User: What surface does this nanobody cover on its target, an EthD domain-containing protein from leotiomyceta?

Target: MVYKVMVLAGRKDGITHDYFKSRYEQHMHLMAKLAGDAAPLKHTRWYPKHEGPDDKPVFLAGSPDSMFHDVIAEITCESEEAFGAFVQSLNTDEAKAAIAADEAGFWDRKRQSVVVIGNVEVWEGKEN

Starting binder: DVQLVESGGGLVQPGGSLRLSCAYSGSFSSIYLADWYRQAPGKERELVAGIFYNKKTGADSTNYADSVKGRFTISRDSAKNTVYLQMNSLKPEDTAVYYCNALTESDSGFKAYWGQGTQVTVSS

The two are predicted to dock like this:
């Protein structure tokens, strides 16, 4: 069955949400080229809407104390084994150096979480 | 072999200007992104400015640390494989070793380069 991983990531101090988003999207090109045939089936990115002079998320409930990420991403692979191959494709010395150089300019590793998604359940509001 | 060379550092009085260059030589490739960092004695390395070609907008995207906004300008000359940091209105707190970090792209992949650093000293 498909294997899904969630990535939560946030910006380094001193950059805007829009700059983080631009670098993260550019990062997708780097990742795709490095991974080649080991690339995931799908990589979905949700960028919380940000606005105002403080460049904060638009909350309908909650606060910055509970949500400070600039992207929520979902990686889908054919299997856990395929995800392992994807990770391994990025583990060469050359790939690690390129990834580190890219991330150093926008990605705060202290704000990162990477979690395995167990189940996905869907409610479709208009049935029938 | 391909090497990344920073240049343009030196001693300058407060209010002065310097232009740092970050150049690489070697086989054809293009600059994918470049960032300038600095490290003062006893402090952690910090990001100063960054530049990359934003394909979505068709122009370079830039970023600056708050402490240098309005005083420093990052730019690139893709024909010369060089990234510049123009530093105006220099202050004693800008004293540091400045490092260029560049990521280049070719048909065969990516290469990351860190320069050896160039000293900038702002002192009366």
């Amino acid at each position: 069955m498909v294997y899904k991983v969630m990535v939560l990531a946030g910006r380094k101090d001193g950059i805007t949400h829009d700059y983080f988003k631009s670098r993260y999207e550019q990062h997708m090109h780097l990742m795709a080229k490095l991974a080649g045939d080991a690339a995931p089936l799908k990589h979905t990115r949700w960028y919380p809407k940000h606005e105002g002079p403080d460049d904060k998320p638009v909350f309908l409930a909650g606060s910055p104390d509970s949500m400070f990420h600039d992207v929520i991403a979902e990686i889908t692979c054919e299997s856990e084994e395929a995800f392992g191959a994807f990770v391994q494709s990025l583990n060469t010395d050359e790939a690690k150096a390129a990834i580190a150089a890219d991330e150093a300019g926008f990605w705060d590793r202290k704000r990162q979480s990477v979690v395995v998604i167990g189940n996905v359940e869907v409610w479709e509001g208009k049935e029938n | 072999d391909v090497q990344l060379v920073e240049s343009g550092g030196g001693l300058v009085q407060p209010g002065g200007s310097l232009r740092l260059s970050c150049a690489y030589s070697g086989s054809f490739s293009s600059i994918y992104l470049a960032d300038w960092y600095r490290q003062a004695p006893g402090k952690e390395r910090e990001l100063v400015a960054g530049i990359f070609y934003n394909k979505k907008t068709g122009a370079d995207s830039t970023n600056y640390a708050d402490s240098v906004k309005g005083r420093f300008t990052i730019s690139r000359d893709s024909a010369k494989n060089t990234v510049y940091l123009q530093m105006n209105s220099l202050k004693p707190e800008d004293t540091a070793v400045y490092y260029c970090n560049a990521l280049t792209e070719s048909d065969s992949g990516f290469k990351a380069y860190w320069g050896q650093g160039t000293q900038v000293t702002v002192s009366s």

Model: It covers two helical stretches of the target, roughly Tyr19 to Leu34 and Ala97 to Gly105, plus Ile15 in a loop. Numbering runs sequentially along each chain, with no antibody scheme. All structures and outcomes here are computed, not measured. Each step edits the binder and is compared with the incumbent, the best design so far.

User: With phenylalanine 52 to leucine and leucine 103 to valine, is binding tightened or loosened?

Model: Greatly loosened, the prediction says. In the incumbent, CDR2's Phe52 lies against target Tyr19, Ser22, Arg23 and Gln26, while CDR3's Leu103 touches target Ala98. The variant has no reliable pose. Losing a broad ring may matter, but this step cannot separate the edits.

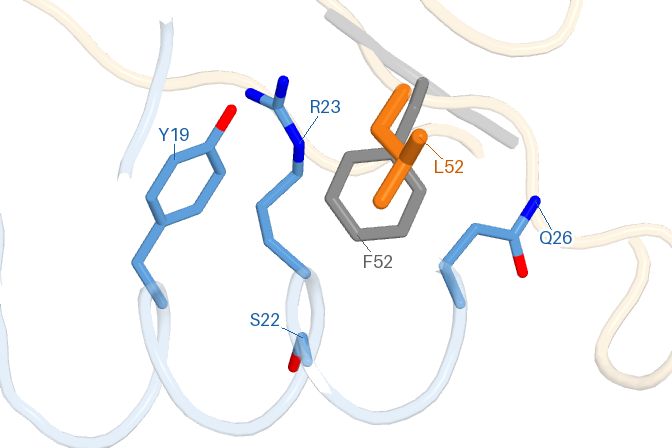
Phenylalanine 52 to leucine, overlaid on the earlier pose, with the old side chain gray, the new one orange, and target Tyr19, Ser22, Arg23 and Gln26 blue. Each close-up shows one of several predicted models, with close polar atoms joined by dashes; the text goes by what most predictions agree on, which may be fewer bonds.

User: Hypothetically, would glutamate 105 to aspartate and serine 106 to phenylalanine make binding worse or better?

Model: Much worse, as modelled. In CDR3, Glu105 hydrogen-bonds to target His29 and forms a salt bridge with target Lys33, which also bonds to Ser106's backbone. The variant's placement is uncertain. The shorter acid might fall short, or the ring might crowd the loop.

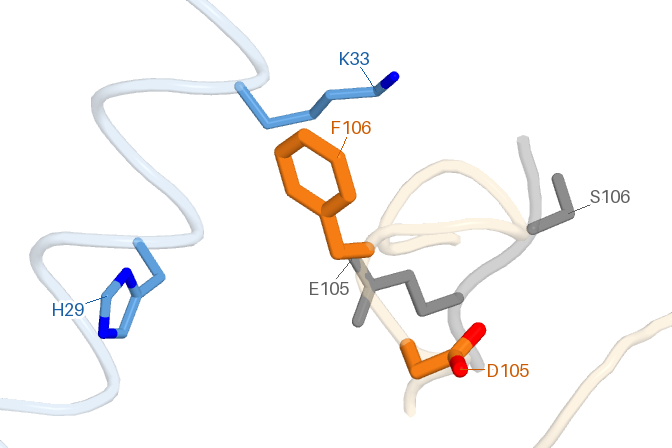
Glutamate 105 to aspartate and serine 106 to phenylalanine, with target His29 and Lys33.

User: Could leucine 103 to valine and lysine 111 to tyrosine cost the binder some grip?

Model: No, the predicted grip tightens, and this pair becomes the incumbent. Position 103 trades target Ala98 for Ala101. Nearby in CDR3, Lys111 has no lasting contact, whereas Tyr111 rests against target Glu94. Binder Leu33 also picks up target Arg23. Neither edit earns sole credit, but valine's acceptability here casts suspicion on Leu52 in the first step.

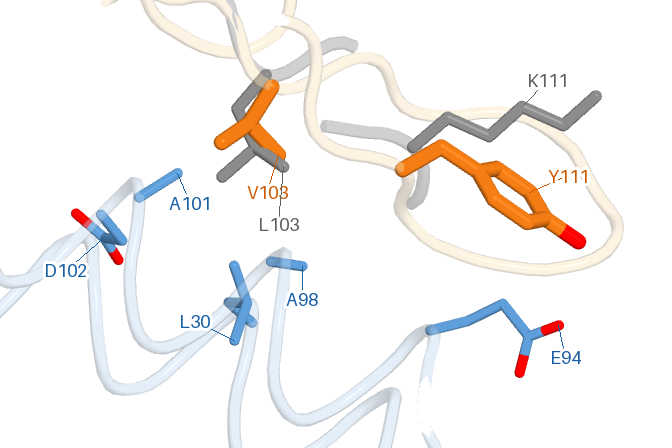
Leucine 103 to valine and lysine 111 to tyrosine, with target Glu94, Ala98 and Ala101.

User: Is leucine 33 to histidine a gain, a loss or neutral?

Model: A predicted loss. This CDR1 leucine sits against target Arg23 and Asp102, and histidine keeps both contacts while adding hydrogen bonds to each. Those bonds may not repay the cost of stripping water from a polar ring and fitting it between charged residues.

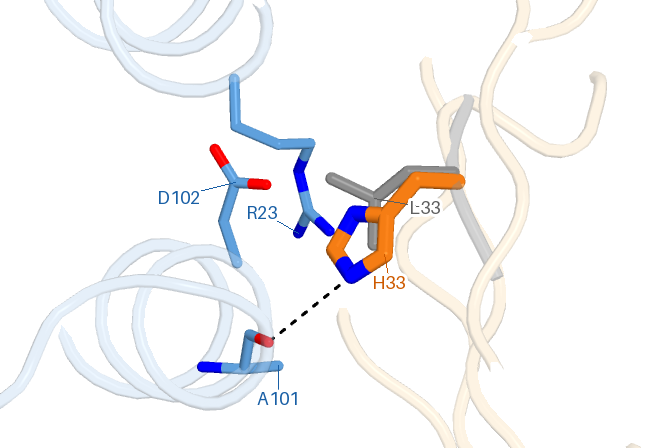
Leucine 33 to histidine, with target Arg23 and Asp102.

User: Is it true that phenylalanine 110 to tyrosine leaves binding unaffected?

Model: No, predicted binding drops sharply. Both rings, in CDR3, meet target Leu30, Lys33 and Leu34. Elsewhere, however, binder Tyr32, Leu33 and Phe52 lose touch with target His29, Arg23 and Tyr19, respectively. The hydroxyl may suit this greasy patch poorly and shift the whole binder.

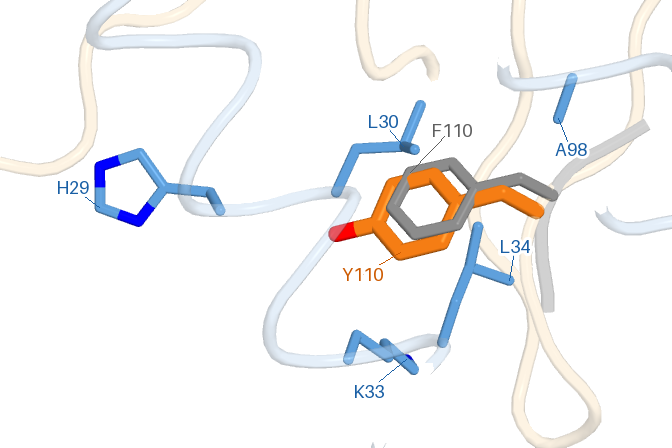
Phenylalanine 110 to tyrosine, with target Leu30, Lys33 and Leu34.

User: What's the effect of phenylalanine 110 to isoleucine?

Model: Negative, and strongly so in the model. Isoleucine reaches the same three target residues, yet binder Tyr32, Leu33 and Val103 lose target His29, Arg23 and Ala101, respectively. Hydrophobicity alone seems insufficient, as a branched chain cannot reproduce a flat ring's shape.

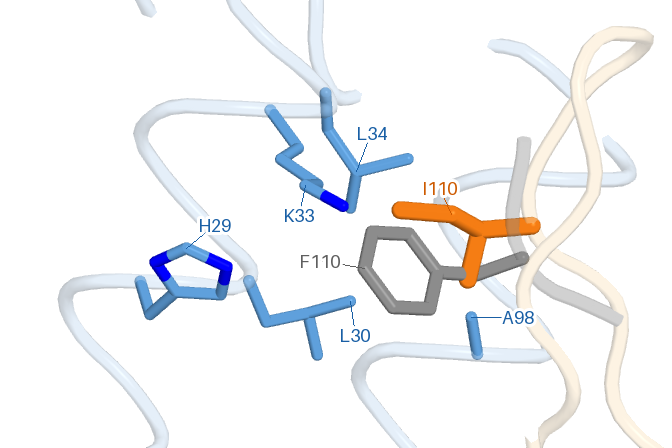
Phenylalanine 110 to isoleucine, with target Leu30, Lys33 and Leu34.

User: Do tyrosine 32 to phenylalanine and tyrosine 53 to histidine tighten or loosen binding?

Model: They loosen it greatly in the prediction. CDR1's Tyr32 lies along target Gln26, His29 and Leu30 and hydrogen-bonds to Gln26's backbone, while CDR2's Tyr53 bonds to Gln26 through its own backbone. No dependable pose emerges for the variant. Removing Tyr32's hydroxyl is a plausible cause, though histidine could contribute.

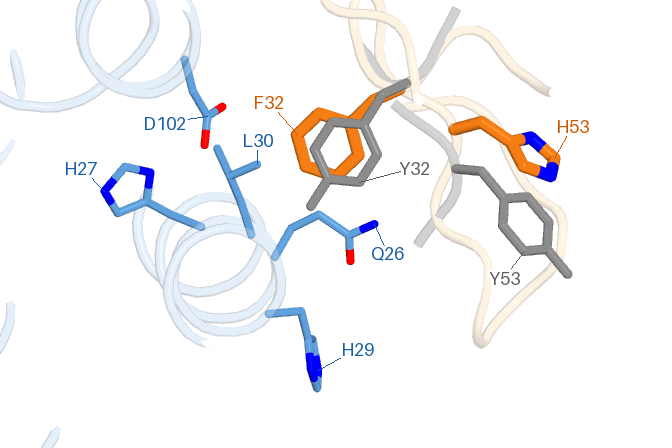
Tyrosine 32 to phenylalanine and tyrosine 53 to histidine, with target Gln26, His29 and Leu30.

User: Would phenylalanine 110 to tryptophan make the binder worse or better?

Model: Far worse, by prediction. Phenylalanine fits against target Leu30, Lys33 and Leu34, but with tryptophan the binder cannot be placed with any certainty. The double ring is probably too large for that space.

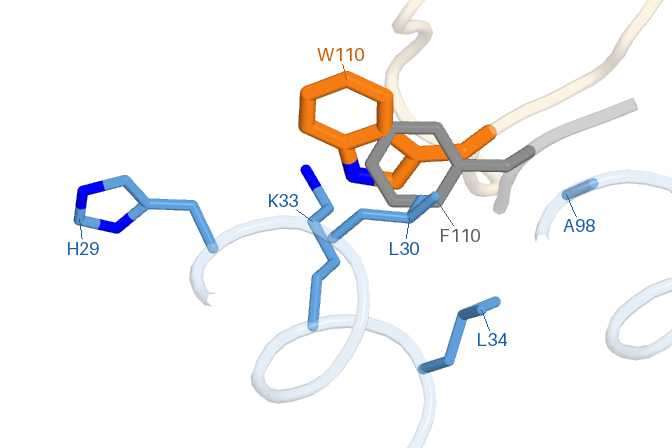
Phenylalanine 110 to tryptophan, with target Leu30, Lys33 and Leu34.

User: Could leucine 33 to valine cost some grip?

Model: No, the modelled grip tightens, and Val33 joins the incumbent. Valine keeps target Arg23 and gives up Asp102, while binder Tyr32 gains a hydrogen bond to target Leu30's backbone. Taken with the histidine result, this suggests that a compact, nonpolar side chain lets CDR1 settle more comfortably.

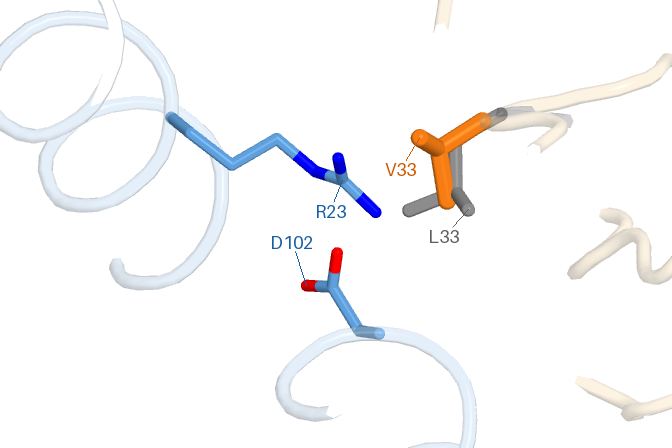
Leucine 33 to valine, with target Arg23 and Asp102.

User: Label valine 33 to isoleucine with phenylalanine 52 to histidine: gain, loss or neutral?

Model: A large predicted loss. Val33 and Phe52 both touch target Arg23, with the ring also covering Tyr19, Ser22 and Gln26, whereas the variant finds no convincing pose. Isoleucine restores bulk and histidine offers a smaller, more polar ring, so either could be responsible.

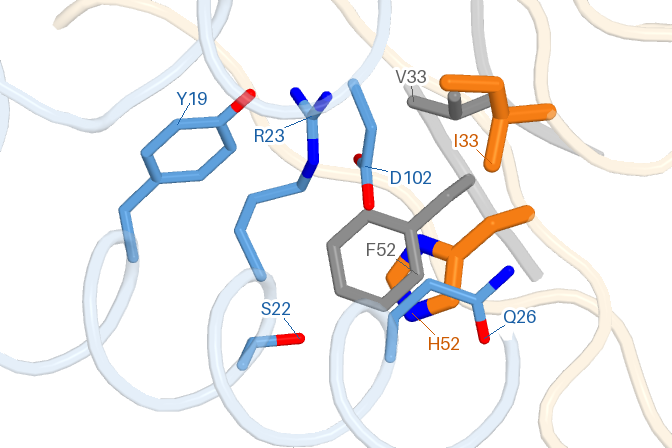
Valine 33 to isoleucine and phenylalanine 52 to histidine, with target Tyr19, Ser22, Arg23 and Gln26.

User: Would aspartate 35 to asparagine and isoleucine 51 to threonine leave binding unaffected?

Model: No, computed binding falls steeply. CDR1's Asp35 forms a salt bridge with target Arg23, but neutral asparagine bonds to target Ala101's backbone instead. CDR2's Ile51 grazes target Tyr19, and threonine has no consistent contact. Binder Lys55 gains target Gln26, while binder Val33 loses Arg23 and Tyr32 loses two contacts. The missing charge pair is the likelier cause, though it is not tested alone.

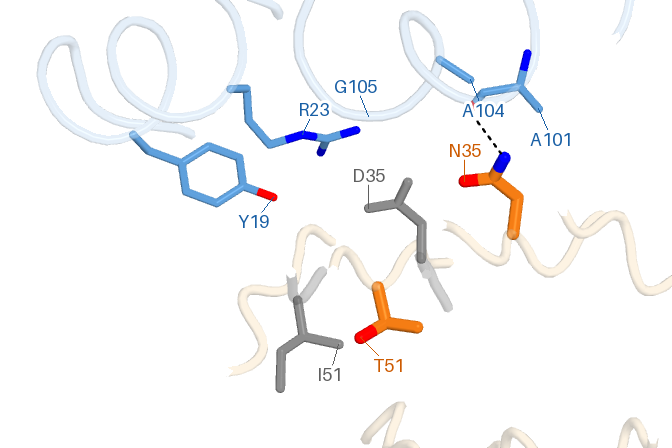
Aspartate 35 to asparagine and isoleucine 51 to threonine, with target Tyr19, Arg23 and Ala101.

User: What's the effect of lysine 55 to phenylalanine?

Model: Positive, as predicted, so Phe55 enters the incumbent. The CDR2 lysine only brushes target His29, whereas the ring lies against both Gln26 and His29. That broader cover apparently outweighs two lost hydrogen bonds, from binder Tyr32 to target Leu30 and from binder Glu105 to target His29.

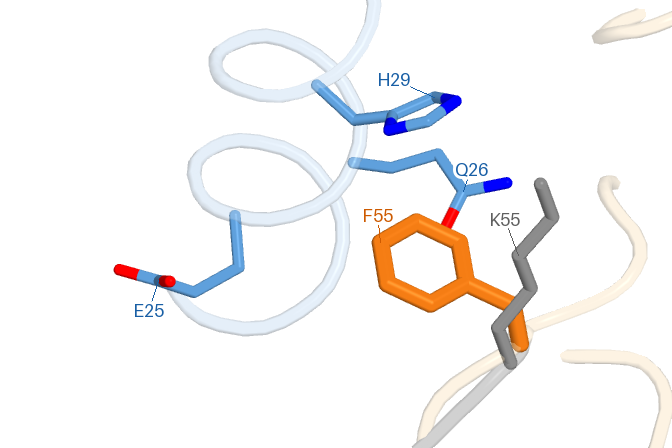
Lysine 55 to phenylalanine, with target Glu25, Gln26 and His29.

User: With serine 106 to valine, is binding tightened or loosened?

Model: Loosened considerably, in the model. Serine's backbone hydrogen-bonds to target Lys33, which valine scarcely reaches. Valine has the same backbone atoms, so its branching may reshape the loop. Binder Tyr32 regains its bond to target Leu30 without rescuing the design.

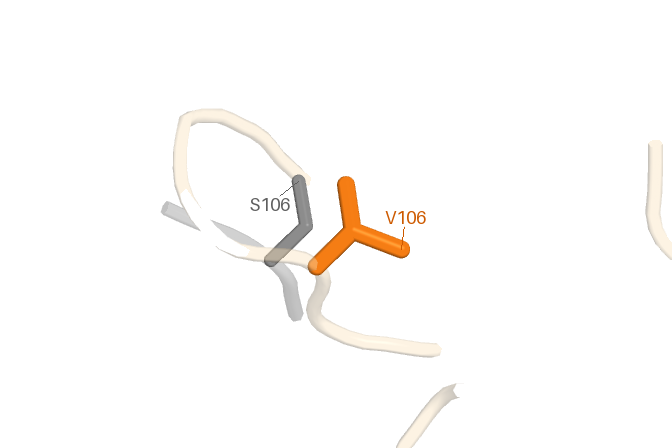
Serine 106 to valine, with no target residue near enough to draw.

User: Hypothetically, are tyrosine 53 to tryptophan and serine 108 to threonine worse or better?

Model: Worse, according to the prediction. Position 53 keeps its backbone bond to target Gln26, and position 108, in CDR3, has no stable contact either way. Binder Ser106 loses its bond to target Lys33, although Glu105 now leans on that lysine and Tyr32 bonds to target Leu30. Any harm seems indirect, and its source is unclear.

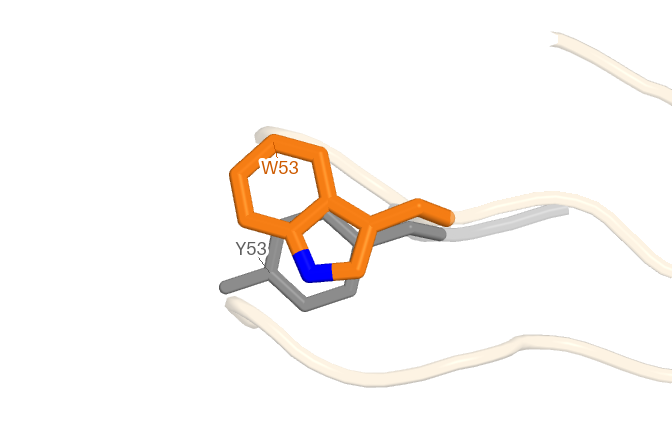
Tyrosine 53 to tryptophan, with no target residue near enough to draw.

User: Could serine 108 to threonine with glycine 109 to threonine cost any grip?

Model: No, the predicted grip stays about the same, and the incumbent stands. Previously without firm contacts, both positions now skim target Lys33, and Thr109 also skims Leu34. Binder Glu105 bonds to target His29, and binder Asp107's backbone to Lys33, with no evident benefit. Tolerance of Thr108 here points tentatively to Trp53 in the previous step.

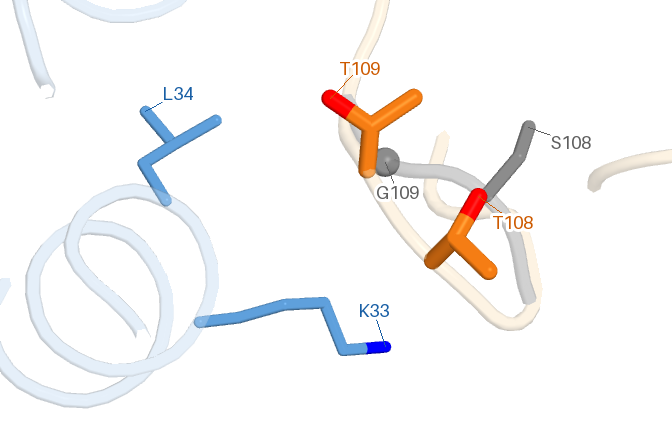
Serine 108 to threonine and glycine 109 to threonine, with target Lys33 and Leu34.

User: Gain, loss or neutral for phenylalanine 110 to leucine?

Model: A heavy loss, as computed. Leucine keeps target Leu30 and Leu34 but misses Lys33. Binder Tyr32 and Tyr53 both lose their bonds to target Gln26, and Tyr32 leaves His29. As with the other replacements, phenylalanine's exact shape seems to help seat the rest of the interface.

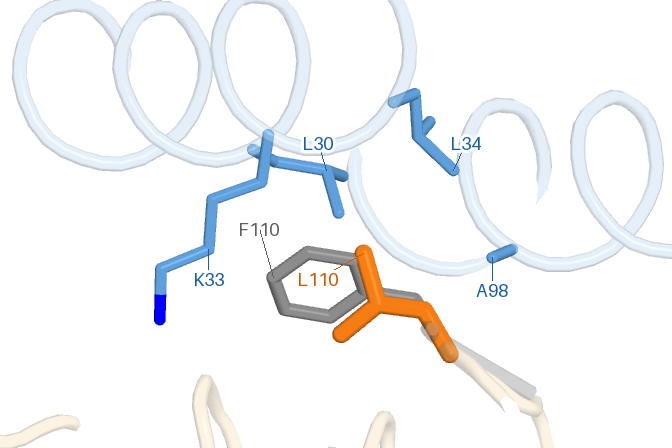
Phenylalanine 110 to leucine, with target Leu30, Lys33 and Leu34.

User: Is it true that phenylalanine 55 to leucine and threonine 104 to valine leave binding unaffected?

Model: No, binding is expected to drop. Leucine holds target His29 but lets go of Gln26, and binder Ser106 loses its bond to target Lys33. Position 104 makes no regular contact as either residue. Reduced cover at 55 could explain it, but so could a shift in CDR3.

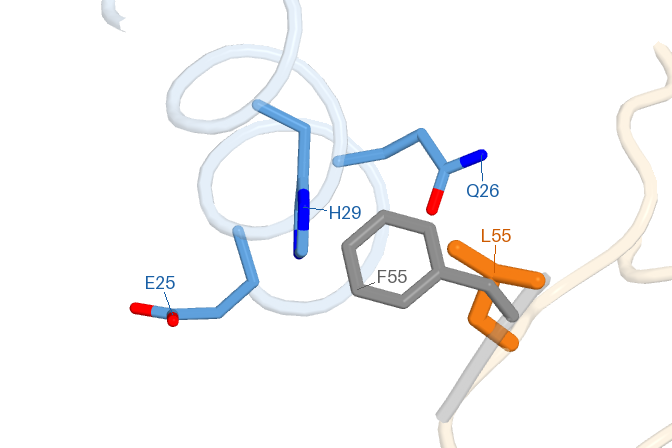
Phenylalanine 55 to leucine, with target Glu25, Gln26 and His29.

User: What's the effect of glycine 58 to tyrosine?

Model: Negative, in the prediction. Neither residue holds a contact with the target, and binder Tyr32 even regains its bond to target Leu30, so the contacts do not explain this. CDR2 may need glycine's backbone freedom.

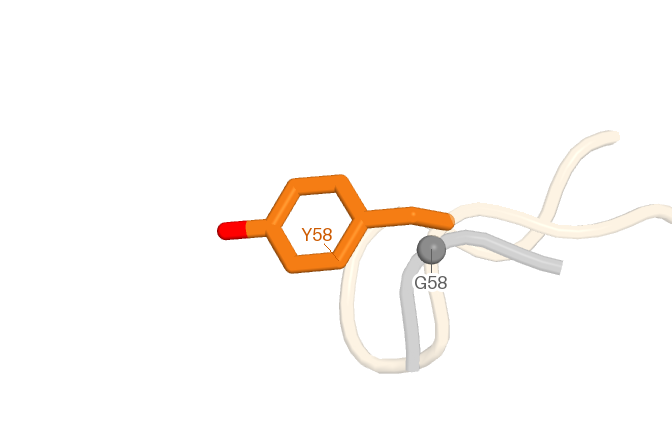
Glycine 58 to tyrosine, with no target residue near enough to draw.

User: Which design comes out best overall?

Model: The incumbent carrying leucine 33 to valine, lysine 55 to phenylalanine, leucine 103 to valine and lysine 111 to tyrosine. It is predicted to bind far better than the start, with a confidently modelled interface.

Final binder: DVQLVESGGGLVQPGGSLRLSCAYSGSFSSIYVADWYRQAPGKERELVAGIFYNFKTGADSTNYADSVKGRFTISRDSAKNTVYLQMNSLKPEDTAVYYCNAVTESDSGFYAYWGQGTQVTVSS

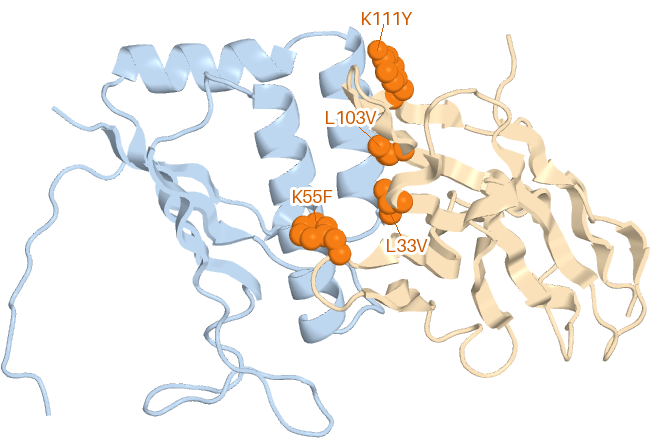
The whole final complex, with the target pale blue, the binder pale orange and the side chains that differ from the start as orange spheres.

User: What does this target want from a binder?

Model: The predictions favor aromatic rings along the target's Tyr19 to Leu34 stretch. The clearest case is binder Phe110 on target Leu30, Lys33 and Leu34. Binder Phe55 covers target Gln26 and His29, while Phe52 and Tyr32 look important too, although they are only changed in paired edits.

The favored design also pairs charges: binder Asp35 with target Arg23, Glu105 with Lys33, and Lys56 with Glu25. Compact valines suit binder position 33, beside target Arg23, and 103, against target Ala101 and Asp102. Binder Tyr111 and Ala112 meet target Glu94 and Ala97, and framework residues Tyr37, Leu47 and Asn63 complete the footprint.

The predictions argue against replacing Phe110, even conservatively, and against histidine at 33, valine at 106 or tyrosine at 58. They also caution against choosing edits for extra hydrogen bonds alone, since shape and fit appear to matter more on this surface.